Mutating a minibinder against a bacterial cupin domain protein

The binder covers a patch of strands and loops on a bacterial cupin domain-containing protein, where aromatic and aliphatic side chains lie among histidines and charged groups.

Target sequence: MYIQRKIEALSKYEYGCDLRRLYPSQDLSNPLYWGSAIASVRPGECTTPHKHDELETFIVLAGKGRMYIEAEEEDLEAGDVVFIPREQTHRFQNLSNQDPLTFITIFWDSPEAREQIKTYIDNQTNAINSQQGDLSQK

Starting binder, 88 residues: GLLERVLERLDGVENAPFKRTIRRRVEIAEAAEDGEDRARAEEDLLRSLREVLGLPADASEAEIDANMPNLPERAAENPARQAFDAPI

Folding the sequences together gives this model.
């Protein structure tokens, strides 16, 4: 069982917020081709506007924010979930001057990750076929 | 400028996750639509460079430039889990 305890976790200020990276983790031997973090946007602050080739979703845990994706904006609160398509510019504004905006982010399925997964699967298949070729005669 | 020089030094970096992270931060700064967004993106880049190069948090761009030749060696010591330290 792998556990990251909150009391032992470290946060780093990046992309306009305090980030606790969850996955991938160096303490896991299994390759992970996706990532996740808990993000906390300080009162009155906003995440850095950017875009990327990963799909991403935010799950709001606490506070109130305004999500901007390209020309669209929507206000979100705890329990809300937003999907961010690849290559769409986005930022998440904390609407409170008193409380942090806290959310989980999950991002996945970049073209690079797809290639890494394919290479991993191909290597597993080649290893199995070599062993079967040595033992099985047809 | 600074961004161009950073990109040139990345050629010597073999830590692919770190190289990807720094390249993305340069791209965010270059794509910024206004000066406030650019300043925030540049600060993220400078903070990453200071940290990897072992410089003080208030090190100037000139101090970063002077230490930039050490970037490939310093980046090689970085953990691989930074491979997925974007997005947000």
């Amino acid at each position: 069982m792998y556990i990251q305890r909150k009391i032992e976790a470290l946060s780093k200020y990046e992309y306009g917020c305090d980030l606790r990276r969850l996955y991938p983790s160096q303490d896991l031997s299994n390759p992970l081709y996706w990532g996740s973090a808990i993000a906390s946007v300080r009162p009155g602050e906003c995440t850095t506007p950017h875009k990327h080739d990963e799909l991403e979703t935010f799950i709001v845990l606490a506070g109130k924010g305004r999500m901007y994706i390209e020309a669209e904006e929507e206000d979100l609160e705890a329990g809300d979930v937003v999907f961010i398509p690849r290559e769409q510019t986005h930022r998440f504004q904390n609407l409170s001057n008193q409380d942090p905006l806290t959310f989980i982010t999950i991002f996945w399925d970049s073209p690079e990750a797809r290639e890494q997964i394919k290479t991993y699967i191909d290597n597993q298949t080649n290893a199995i076929n070599s062993q079967q070729g040595d033992l099985s005669q047809k | 400028g600074l961004l161009e020089r950073v990109l040139e030094r990345l050629d010597g970096v073999e830590n692919a996750p770190f190289k990807r992270t720094i390249r993305r931060r340069v791209e965010i700064a270059e794509a910024a639509e206004d000066g406030e967004d650019r300043a925030r993106a540049e600060e993220d880049l400078l903070r990453s460079l200071r940290e990897v190069l072992g410089l003080p948090a208030d090190a100037s761009e000139a101090e970063i430039d002077a230490n930039m030749p050490n970037l490939p060696e310093r980046a090689a010591e970085n953990p691989a889990r930074q491979a997925f330290d974007a997005p947000i």

Nothing here has been made or tested; all structures and binding effects are predictions. Each variant is compared with the reference, the best design so far. Mutated residues belong to the binder, and the residues they contact belong to the target.

1. Q: Binder Asp37, in helix 3, rests against target Pro49. What happens to predicted binding with D37F? A: It improves, and D37F is kept. Phe37 also packs on Pro49, whose nonpolar ring probably suits an aromatic neighbour better than a carboxylate.

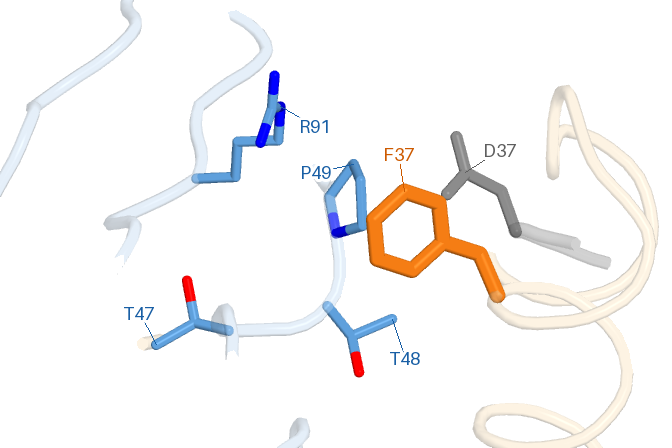
D37F near target Thr48, Pro49 and Arg91, with the old side chain gray, the new one orange and target residues blue. Throughout, dashed lines are the polar contacts of just the one model drawn; the text counts only contacts that most of the models share.

2. Q: Arg40, in helix 3, hydrogen-bonds to the backbone of target Cys46; Leu2 and Val52 have no steady contact. Does L2F+R40N+V52A improve predicted binding? A: Yes, and all three mutations are kept. Asn40 only grazes Thr48, while binder Phe37 gains packing on Cys46. The shorter side chain may leave room for that ring, though no mutation is isolated.

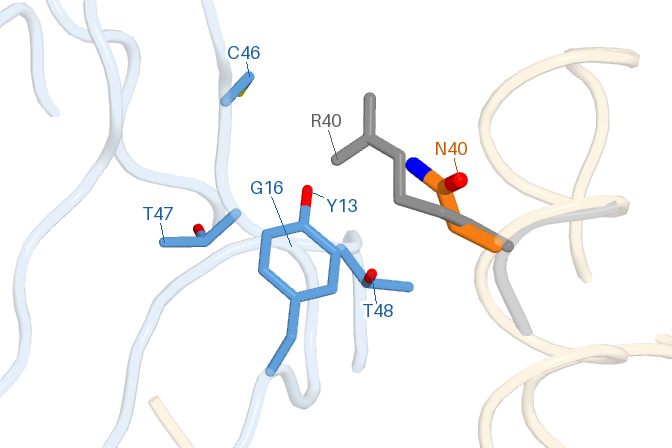
R40N near target Cys46, Thr47 and Thr48.

3. Q: Arg24, in helix 2, forms salt bridges with target Asp53 and Glu54. In helix 3, Phe37 packs on Cys46, Pro49 and Arg91, and Ala41 brushes Thr48. Is R24H+F37W+A41I a predicted downgrade? A: Yes, a downgrade. His24 meets His50 and the Lys51 backbone, Trp37 loses Cys46, and Ile41 packs on Tyr15 and Thr48. Binder Arg20 also loses its bridge to Glu112. The missing charge pairs plausibly outweigh the new packing.

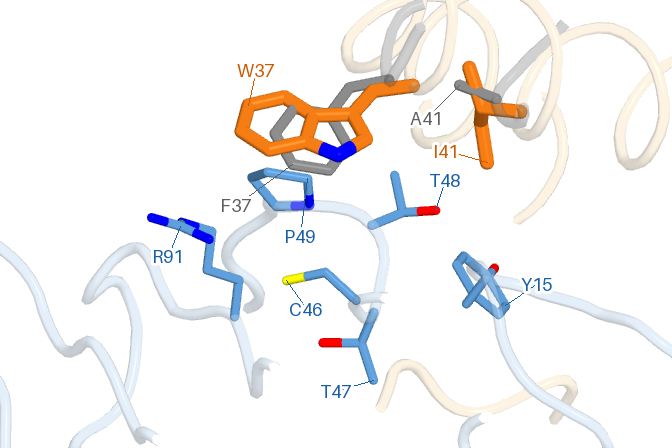
F37W+A41I near target Tyr15, Thr48, Pro49 and Arg91.

4. Q: Ile28, in helix 2, packs on target Tyr15 and His50; Phe84, in the tail loop, on Pro24, Tyr33, Trp34, Phe107 and Ala113; Ala75 has no steady contact. Would I28L+A75M+F84I be a stronger or weaker binder? A: Much weaker, by prediction. Leu28 adds Thr48 and Met75 stays unengaged, but Ile84 retains only Pro24. Isoleucine may fit the tail poorly, although the other mutations could share the blame.

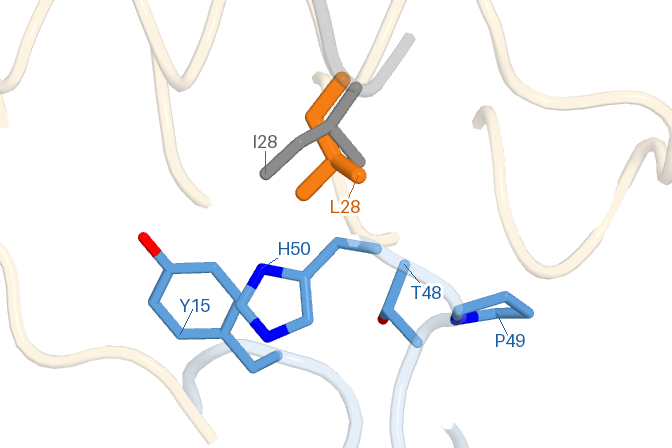
I28L near target Tyr15, Thr48 and His50.

5. Q: Phe84 has those same partners, and Val26, in helix 2, has none. Is V26I+F84L bad news for binding? A: No, the predicted effect is neutral, and the reference stays. Leu84 merely skims Tyr15 and Arg21, while binder Ala86 gains a backbone hydrogen bond to Arg21. The tail seems able to resettle, so lost aromatic packing alone may not explain the previous result.

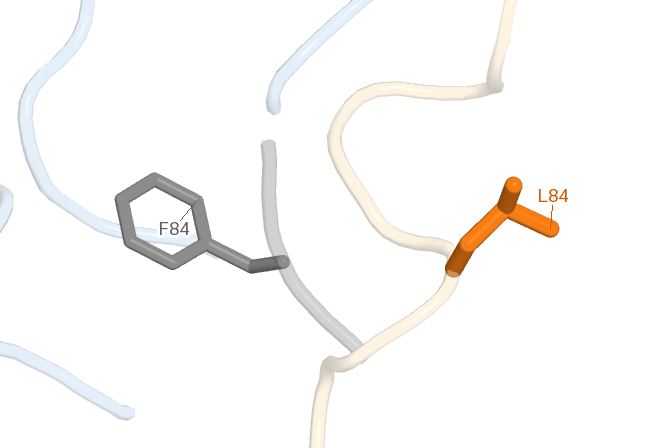
F84L, with the old binder laid onto the new pose and no target residue close enough to draw.

6. Q: Arg47, in helix 3, hydrogen-bonds to the backbone of target Tyr13; Gly12, in helix 1, makes no lasting contact. What happens with G12A+R47G? A: Binding probably improves, and both mutations are kept. Neither new residue engages the target, and binder Glu51 loses its salt bridge to Lys12. The contacts do not explain the gain; alanine might stabilize helix 1.

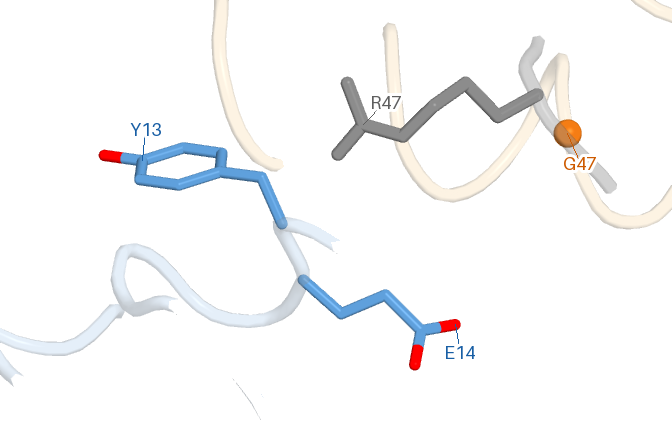
R47G near target Tyr13 and Glu14.

7. Q: In the tail, Ala86 packs on target Phe107. Ile88 packs on Tyr15, Leu19, Phe103 and Thr105, with backbone hydrogen bonds to His50 and His90. Is A86L+I88M an improvement? A: No, a predicted regression. Met88 keeps those contacts and adds Thr47 and Phe58, while Leu86 exchanges Phe107 for a backbone bond to Tyr15. Binder Arg25 stops packing on Tyr15. Longer side chains may crowd this site.

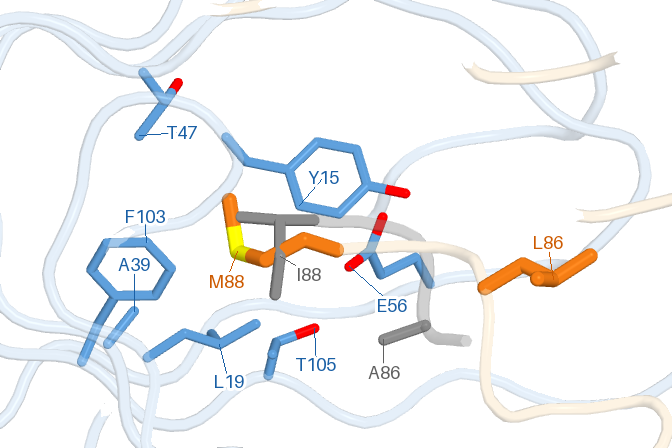
A86L+I88M near target Tyr15, Leu19, Phe103 and Thr105.

8. Q: Arg20, in helix 2, forms salt bridges with target Asp53, Glu54 and Glu112, and Phe37 covers Cys46, Pro49 and Arg91. Should R20V+F37G be considered a downgrade? A: Yes, a large predicted one. The model cannot place this binder with confidence. Removing both a charge partner and an aromatic contact probably costs two anchors, whose shares cannot be separated.

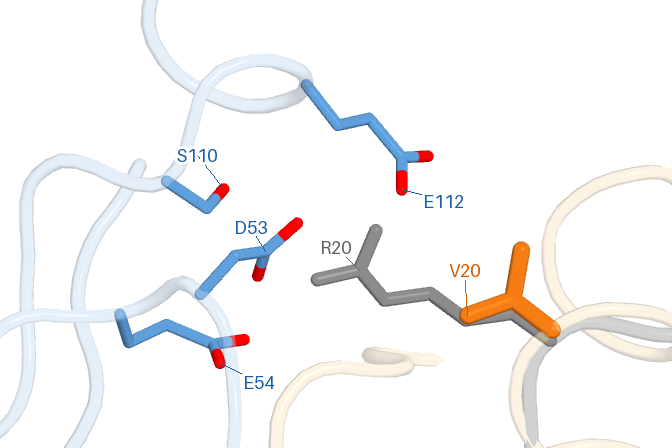
R20V, laid onto the earlier design's pose, near target Asp53, Glu54 and Glu112.

9. Q: Ala83, in the tail, has no steady target contact. Would A83K make binding stronger or weaker? A: Weaker, as modelled. Lys83 just reaches Pro24, and binder Arg25 loses its packing on Tyr15. A long, charged side chain may unsettle the tail without finding a partner.

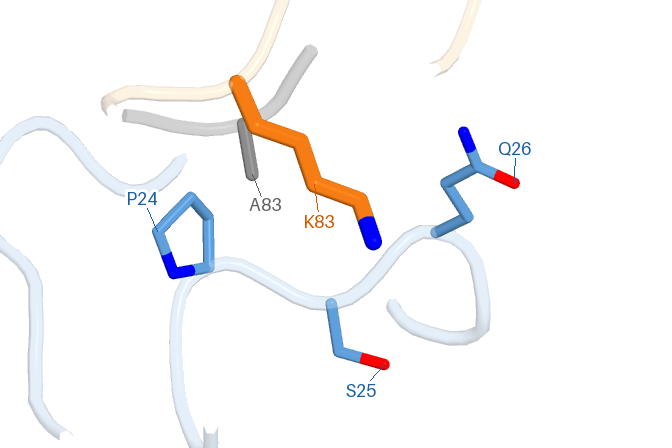
A83K near target Pro24, Ser25 and Gln26.

10. Q: Ala16 and Ala31, in helix 2, and Met68, in helix 4, all lack steady contacts. Is A16E+A31D+M68L bad news? A: Yes, predicted binding suffers. The replacements stay off the target, though binder Arg25 again loses its Tyr15 packing. The contacts offer little explanation; extra negative charge may be unwelcome facing the target's acidic groups.

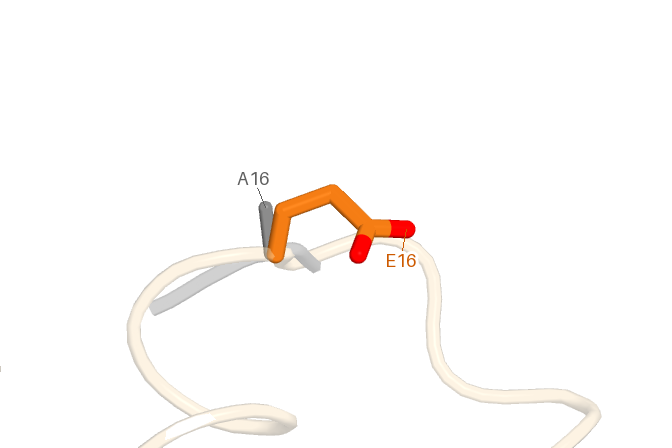
A16E, with no target residue close enough to draw.

11. Q: Arg20 pairs with target Asp53, Glu54 and Glu112, Ile28 packs on His50, and Asn40 lightly touches Tyr13, Gly16 and Thr48. What happens with R20E+I28V+N40Q? A: Binding probably deteriorates. Val28 keeps His50, and Gln40 hydrogen-bonds to Thr48 and the Cys46 backbone. However, Glu20 finds no partner, and binder Arg24 loses its bridge to Asp53. Reversing a charge beside an acidic patch is the likeliest cause.

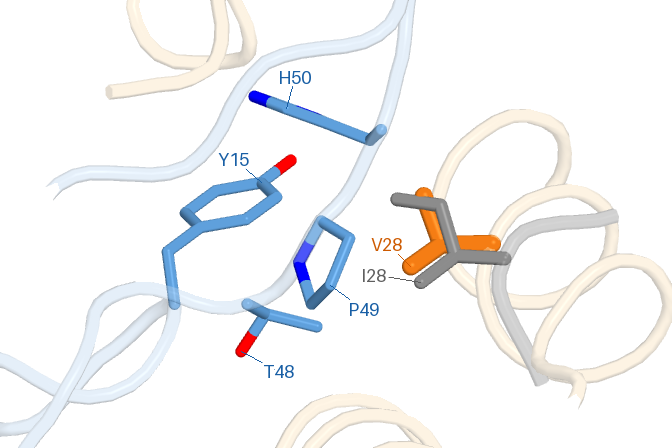
I28V near target Tyr15 and His50.

12. Q: Ala41 brushes target Thr48, and Phe84 now packs on Tyr33. Does A41L+F84V improve binding? A: No, the prediction is a large regression, with no reliable bound arrangement. Valine, like isoleucine, branches next to the backbone, which may suit position 84 less than leucine does. Added bulk at 41 could also be responsible.

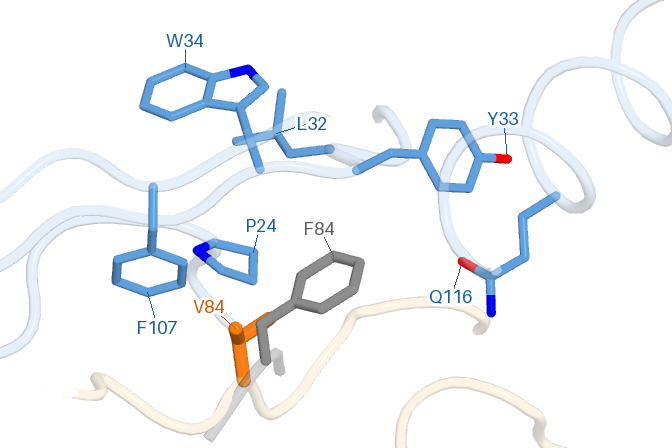
F84V near target Pro24, Tyr33, Trp34 and Phe107.

13. Q: Arg25, in helix 2, bridges to target Glu14 and packs on Tyr15, close to the like-charged Arg21. Ile88 sits against Tyr15, Leu19, Phe103 and Thr105. Is R25Q+I88V a downgrade? A: Yes, a predicted downgrade. Gln25 hydrogen-bonds to Tyr15 but cannot form the salt bridge. Val88 keeps its backbone bonds yet packs only on Leu19, probably underfilling the pocket. Either loss could matter.

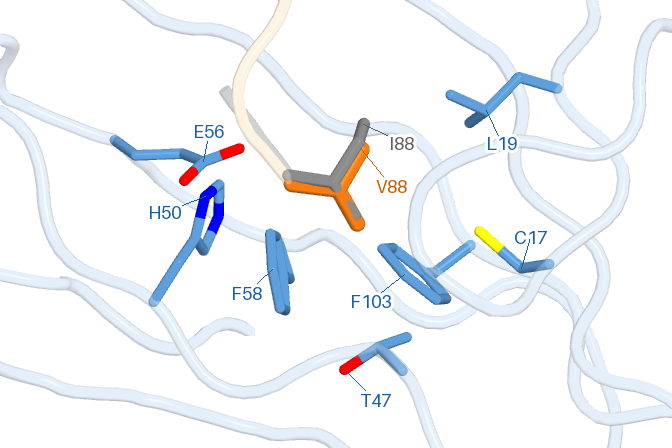
I88V near target Leu19, His50, Phe58 and Phe103.

14. Q: Arg25 engages target Glu14 and Tyr15, Val26 has no steady partner, and Phe37 covers Cys46, Pro49 and Arg91. Would R25K+V26I+F37A bind more strongly or weakly? A: More weakly, by prediction. Lys25 retains both partners and Ile26 stays unengaged, but Ala37 no longer reaches the target. Binder Arg20 and Ala86 also lose packing. The missing ring is the leading suspect, consistent with the gain from D37F alone.

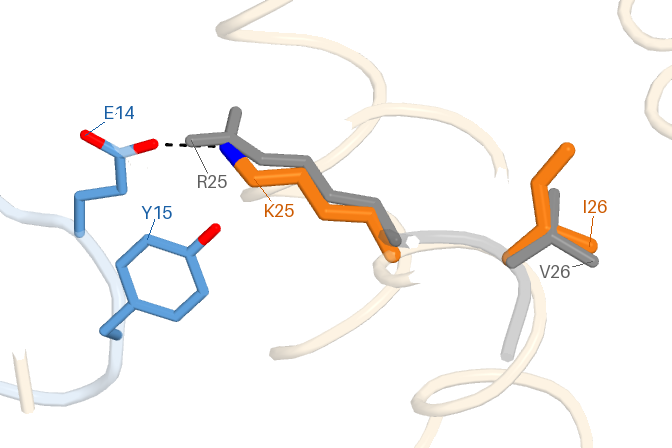
R25K+V26I near target Glu14 and Tyr15.

15. Q: Asp34, in a loop, and Glu36, in helix 3, make no steady target contact. Is D34E+E36I bad news? A: No, good news: predicted binding rises, and both mutations are kept. Neither replacement contacts the target, so any benefit is presumably indirect, perhaps from reduced negative charge or steadier positioning of neighbouring binder Phe37.

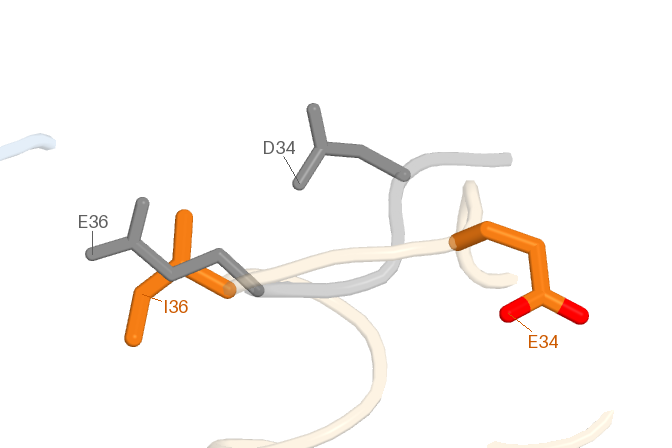
D34E+E36I, with no target residue close enough to draw.

16. Q: Arg24 bridges to target Asp53 and Glu54, Arg25 engages Glu14 and Tyr15, and Glu51, in helix 3, grazes Lys12. What happens with R24Y+R25P+E51D? A: Predicted binding deteriorates sharply, and no trustworthy complex emerges. Both arginines' salt bridges become impossible, and proline probably distorts helix 2, although the causes are not isolated.

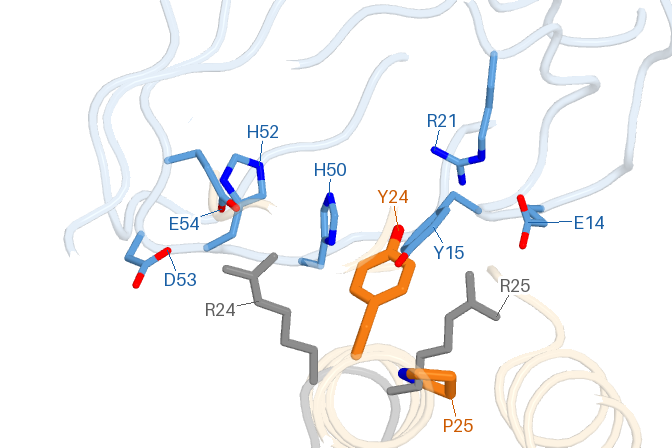
R24Y+R25P, laid onto the earlier design's pose, near target Glu14, Tyr15, Asp53 and Glu54.

The best design is variant 15, carrying L2F+G12A+D34E+E36I+D37F+R40N+R47G+V52A. Its predicted binding is far better than that of the starting binder, and its interface is modelled confidently.

Final binder: GFLERVLERLDAVENAPFKRTIRRRVEIAEAAEEGIFRANAEEDLLGSLREALGLPADASEAEIDANMPNLPERAAENPARQAFDAPI

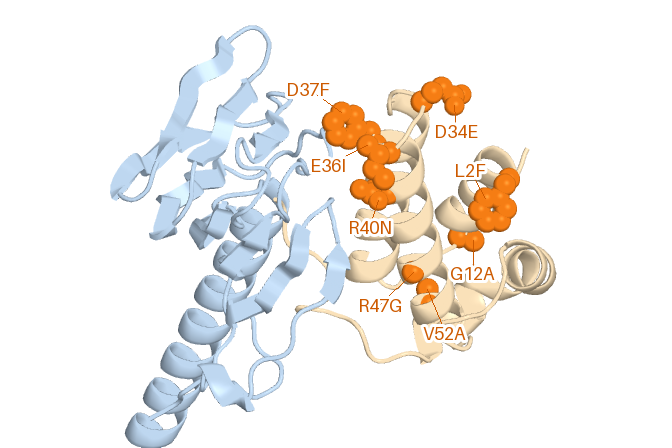
The final complex, with the target pale blue, the binder pale orange and side chains that differ from the start as orange spheres.

The predictions favor positive charge along binder helix 2: Arg20 for target Glu112, Arg24 for Asp53 and Glu54, and Arg25 for Glu14 and Tyr15. Beside them, aliphatic Ile28 covers target His50. In helix 3, they favor phenylalanine at 37 over target Cys46, Pro49 and Arg91, the only gain traced to a single mutation, while binder Asp44 hydrogen-bonds to the target's Tyr15 backbone.

In the tail, they favor small Ala86 and Pro87 against target Phe107, and isoleucine at 88 against Tyr15, Leu19 and Thr105, with its backbone bonded to Glu56 and His90. Position 84 appears to accept phenylalanine or leucine.

They disfavor lysine at 83. On the weaker evidence of combined mutations, they also disfavor removing helix 2's positive charges, adding acids or proline there, shrinking or enlarging Phe37, adding bulk at 41 or 86, placing valine or isoleucine at 84, and resizing Ile88.